Editing a minibinder against a MarR family regulator

The target is a DNA-binding MarR family transcriptional regulator from Burkholderiaceae.

Target sequence: MPVTTTESSPALNGARPHGASADVDFSLVRNVESRLVRARAALLRELNQAFSGLDLSANEATVLMAIGESVADTPTGLSEVLGVDSGFMSRLLGRLEKRLLLQRSRGVEDRRVVRVALTEVGASMYTRLEQMTPSLLSGRFARLSLAELVELHGLLGKLIGE

Starting binder sequence: MFDFKAYDREAERRFKKAVKEGDEEKALELAEEALETAERVEEEEKKRDEENGEKYSKGFKMALGFRRLARMFAEVVKIVVEREQ

Predicted starting complex, target first:
Amino acid sequence: MPVTTTESSPALNGARPHGASADVDFSLVRNVESRLVRARAALLRELNQAFSGLDLSANEATVLMAIGESVADTPTGLSEVLGVDSGFMSRLLGRLEKRLLLQRSRGVEDRRVVRVALTEVGASMYTRLEQMTPSLLSGRFARLSLAELVELHGLLGKLIGE
Amino acid sequence: MFDFKAYDREAERRFKKAVKEGDEEKALELAEEALETAERVEEEEKKRDEENGEKYSKGFKMALGFRRLARMFAEVVKIVVEREQ
Repeated sequence: MPVTTTESSPALNGARPHGASADVDFSLVRNVESRLVRARAALLRELNQAFSGLDLSANEATVLMAIGESVADTPTGLSEVLGVDSGFMSRLLGRLEKRLLLQRSRGVEDRRVVRVALTEVGASMYTRLEQMTPSLLSGRFARLSLAELVELHGLLGKLIGE
Repeated sequence: MFDFKAYDREAERRFKKAVKEGDEEKALELAEEALETAERVEEEEKKRDEENGEKYSKGFKMALGFRRLARMFAEVVKIVVEREQ
């Protein structure tokens, strides 16, 4: 009996036509994609609930954190981080700017580039978000063993091209 | 300026080695060490900004982001290690 439980060599499950390996590969890729979407949705739901007391959506909080963590400082970079279109991002940034949480300016080197930065009020809000986020994420990611978490981190990095 | 990429690469290597060897207490120790380093670097960049009359310089923003990620990582590692005991 294969100890790898090469039941992953699923000859044991019965009826498979030739071409099953191609069908399995295609189905697996779709299943992984589906799970990535559902995992993100679950995290967003939890974050929306947690941040509602600050009058922030999860997307708004993510933008503030991305700016504060220096992950992105342009509308295009932020759109890539959130996986949203430019129109959605423009409206989101407009709401945050109206609340004085961030401000937009043109780049010094290239005035066609718009940069976003936190205001002092935005930096204070970021500090509150930073204090809340470890607890929010710990519960969900603690479902993984330490080895599983390390493996997932590496696999996601490969997937996004890091 | 602190070389975040070089530090992160070496810290990750040591952490992954400890996990592969099943040494969860060492893995936690390494995560906490990385947090302590990140906190020191953030304080140094904050002081440099104050000396330069600057606010939220690029160096400070990078240090702040690095420290916040290190804190989140260390907290998750601690929860996982303590749960398995």

All structures and outcomes here are computed rather than measured, so real binding may differ.

What does V to L at binder position 76 do? V76, on the third helix, rests against target S138. Predicted binding is about the same, so the starting design remains the current lead. Leucine keeps that contact and reaches target L149, but binder M72 loses target L137, which may cancel the gain.

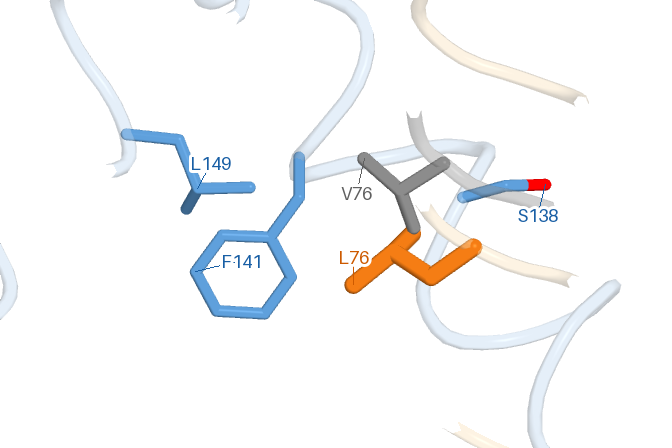
V to L at position 76, with the old side chain gray, the new one orange and target S138, F141 and L149 blue. Each close-up shows one of several predicted models, with close polar atoms joined by dashes; only those that persist from model to model count as bonds in the text.

How does M to K at position 62 fare? On the same helix, M62 has no consistent contact with the target. Predicted binding hardly changes, and the edit is dropped. Lysine finds no lasting partner either, which probably explains the indifference.

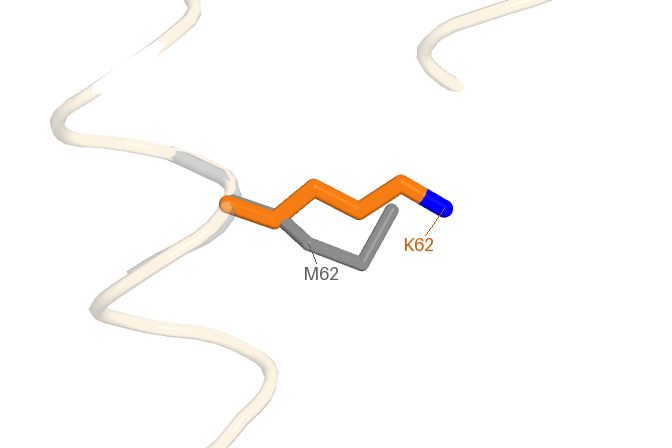
M to K at position 62, with the old binder overlaid on the new pose and no target residue near enough to draw.

What about K to F at neighboring position 61? K61 only grazes target E69 and S70. Predicted binding is far stronger, and this variant becomes the current lead. The ring settles against target G68, L118, A123 and Y126, apparently covering a largely nonpolar patch that suits a charged lysine poorly. Nearby, the backbone of binder G65 gains a hydrogen bond to target Y126.

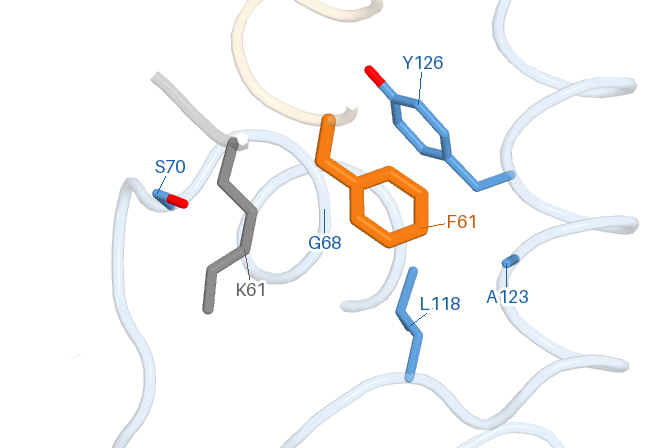
K to F at position 61, with target G68, S70, L118, A123 and Y126.

What happens with G to Y at position 65 plus I to F at position 79? G65 makes that backbone bond to target Y126, while I79, farther along the helix, touches target A142. The pair gives far weaker predicted binding and is discarded. Neither new residue can be placed reliably. A ring may not fit where glycine lets the helix approach the target, but either edit could be responsible.

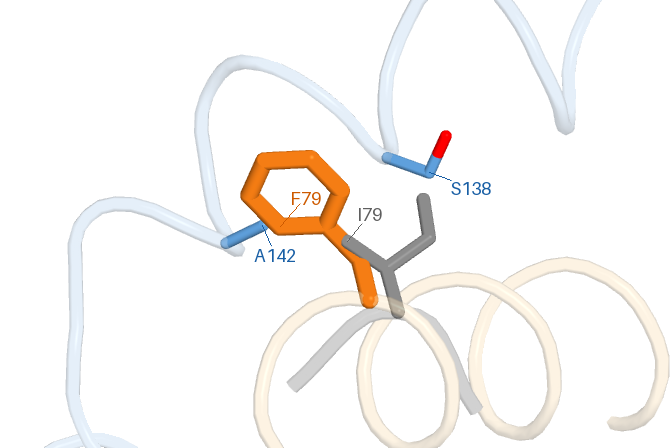
I to F at position 79, with target S138 and A142.

Does A to L at position 27 matter? A27, on the second helix, brushes target L146. Predicted binding is much weaker, so alanine stays. Leucine does press against L146, but binder V77 loses that same partner, while binder V19 and V76 lose target V150 and A142, respectively. The added bulk seems to disturb an already close fit.

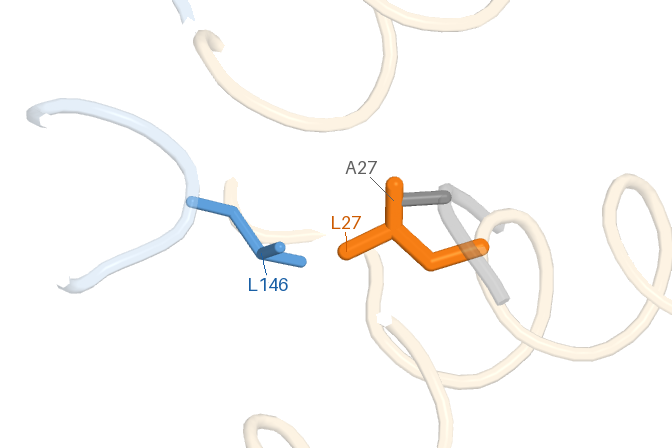
A to L at position 27, beside target L146.

What comes of L to H at position 69? L69, on the third helix, has no regular target partner. Predicted binding is stronger, making this the current lead. Histidine only skims target E69, while binder E12 gains a hydrogen bond to target H153 and binder L64 meets target E130. A polar residue may suit the acidic neighbor better, though so light a contact explains little.

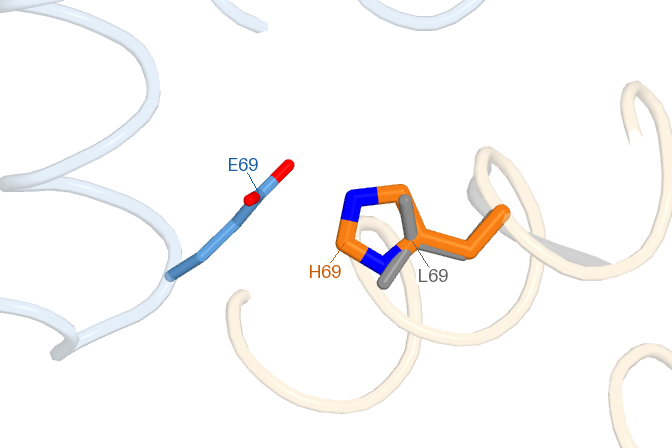
L to H at position 69, beside target E69.

How does M to K at position 62 behave in this background? M62 now lies at the edge of contact with target G68, E69 and S70. Predicted binding stays level, and methionine is retained. Lysine brushes target G68 and S70 without forming a salt bridge to E69, so its charge appears to go unused.

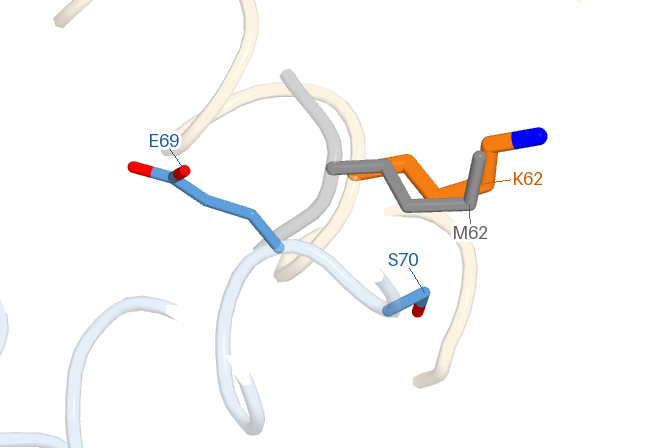
M to K at position 62, with target E69 and S70.

What does L to I at position 64 change? L64 lies against target Y126 and E130. The variant has weaker predicted binding and is set aside. Isoleucine touches the same residues, so the contacts do not explain the loss. Its branch next to the backbone may fit this helical site less comfortably.

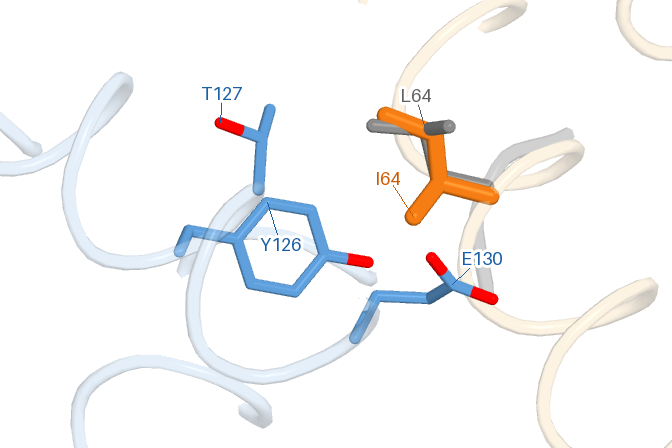
L to I at position 64, with target Y126, T127 and E130.

And R to D at position 83? Near the end of the third helix, R83 hydrogen bonds to the backbone of target A142. Predicted binding weakens, and arginine is kept. Aspartate holds no lasting contact, probably because it is short and cannot donate a hydrogen bond to a backbone carbonyl. Binder E12 and E75 also lose their respective bonds to target H153 and S135.

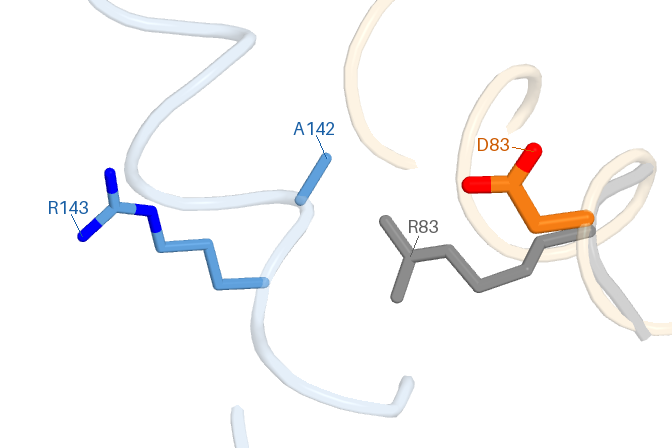
R to D at position 83, with target A142 and R143.

What is the effect of R to Y at position 67? R67 forms a salt bridge with target E130. There is little difference in predicted binding, and the current lead stands. Tyrosine leans against E130 instead, suggesting that ring contact can substitute for this charge pair, although contacts also shift elsewhere.

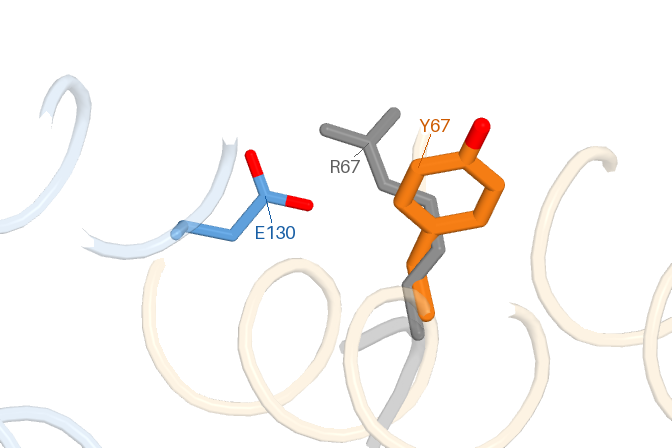
R to Y at position 67, beside target E130.

How do K to R at position 58 and E to T at position 75 fare together? K58 rests on target S70, and E75 hydrogen bonds to target S135 and S138. Predicted binding is weaker, so neither edit is kept. Arginine makes only glancing contact with S70, while threonine touches target P134 and bonds to neither serine. Losing those bonds is a plausible cause, but the two effects cannot be separated.

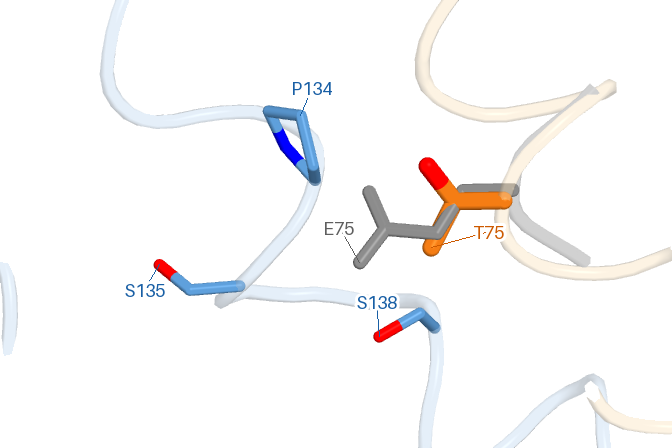
E to T at position 75, with target P134, S135 and S138.

What follows from F to L at position 61 with I to K at position 79? In the current lead, F61 contacts target G68, A123 and Y126, and I79 contacts target A142. Stronger predicted binding carries both edits forward. Leucine keeps the ring's partners and adds a backbone hydrogen bond to Y126, while lysine keeps A142 and hydrogen bonds to target S138. Binder H69 also gains a hydrogen bond to target E69. These polar contacts may help, but neither edit can be credited alone.

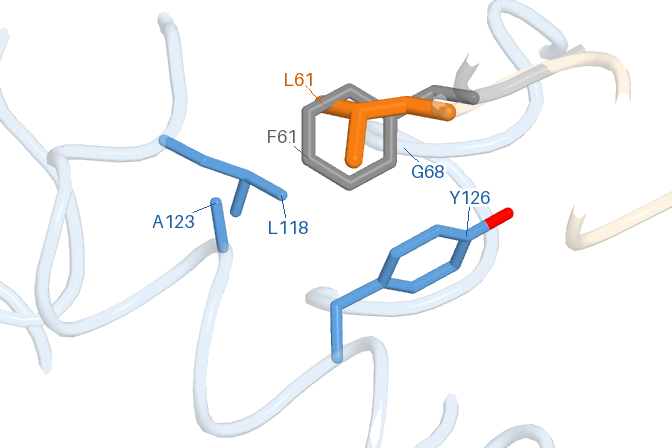
F to L at position 61, with target G68, L118, A123 and Y126.

What does L to V at position 61 do? L61 sits against target G68, A123 and Y126. Predicted binding is far weaker, and leucine stays. Valine still touches G68 and Y126 but loses A123 and the backbone hydrogen bond, and binder L64 parts from target T127 and E130. Being nonpolar is apparently insufficient here without the reach of leucine or phenylalanine.

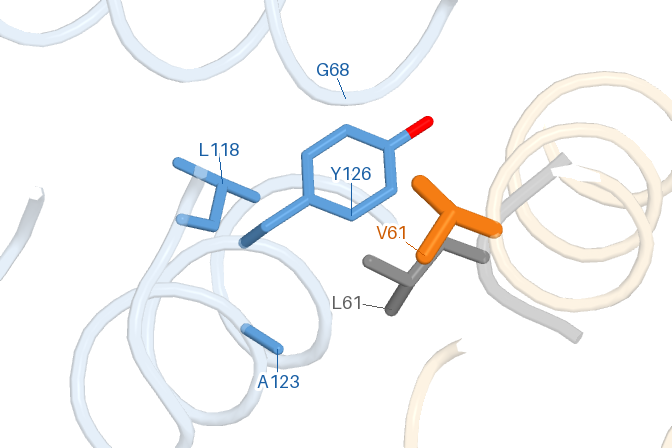
L to V at position 61, with target G68, L118, A123 and Y126.

Does V to I at position 80 make a difference? V80 nestles among target A142, S145 and L146. Predicted binding is essentially unchanged, so valine remains. Isoleucine adds target L144, whose backbone also gains a hydrogen bond from binder R83. The site seems to have room for the extra carbon without rewarding it.

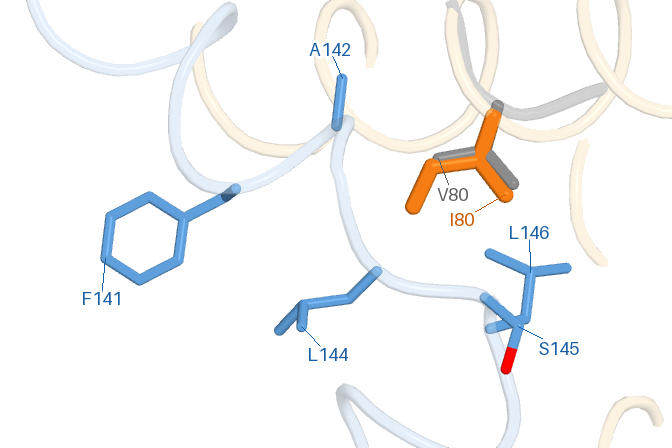
V to I at position 80, with target F141, A142, L144, S145 and L146.

What about E to H at position 75? E75 hydrogen bonds to target S135 and S138. Predicted binding comes out weaker, and the edit is dropped. Histidine keeps the bond to S138 but loses S135, and binder M72 separates from target P134 and F141. As with the threonine variant, this suggests that glutamate's ability to span both serines matters.

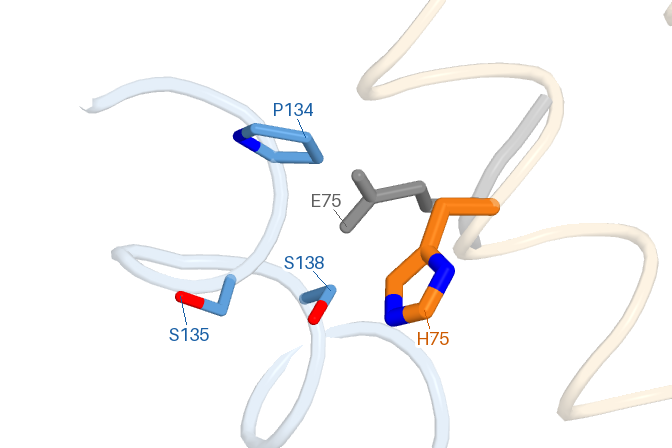
E to H at position 75, with target P134, S135 and S138.

The best design overall carries K to L at position 61, L to H at position 69 and I to K at position 79. Its predicted binding is far stronger than that of the starting design, and its interface is modelled with confidence.

Final binder sequence: MFDFKAYDREAERRFKKAVKEGDEEKALELAEEALETAERVEEEEKKRDEENGEKYSKGFLMALGFRRHARMFAEVVKKVVEREQ

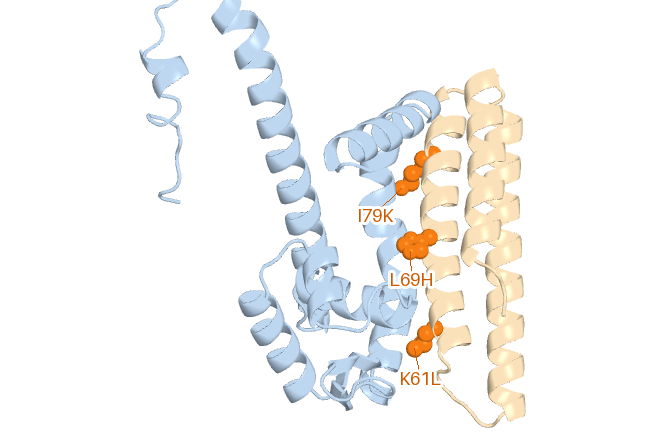
The final complex, with the target pale blue, the binder pale orange and side chains that differ from the start as orange spheres.

The predictions favor a binder whose third helix carries most of the interface. The clearest preference is at position 61, for a nonpolar side chain long enough to cover target G68, A123 and Y126, such as leucine or phenylalanine. Beside it, leucine is preferred to isoleucine at binder position 64, and the backbone of binder G65 bonds to target Y126. Farther along, binder M72 covers target P134, L137 and F141, while binder F15, V19, V77 and V80 provide nonpolar contact around target L146 and V150.

Among polar residues, the predictions favor binder E75 spanning target S135 and S138, binder R83 reaching the backbone of target A142, and binder H69 beside target E69. Binder K79 fits near target S138, though its own contribution is unresolved. Binder R67, R68 and R71 pair with the acidic target residues E69 and E130, with tyrosine tolerated at position 67.

The predictions disfavor lysine or valine at binder position 61, leucine's bulk at 27, histidine at 75, aspartate at 83, and aromatic rings at 65 and 79 together. Slightly larger side chains at 76 and 80 bring no expected gain, a reminder that touching more of the target does not by itself strengthen predicted binding.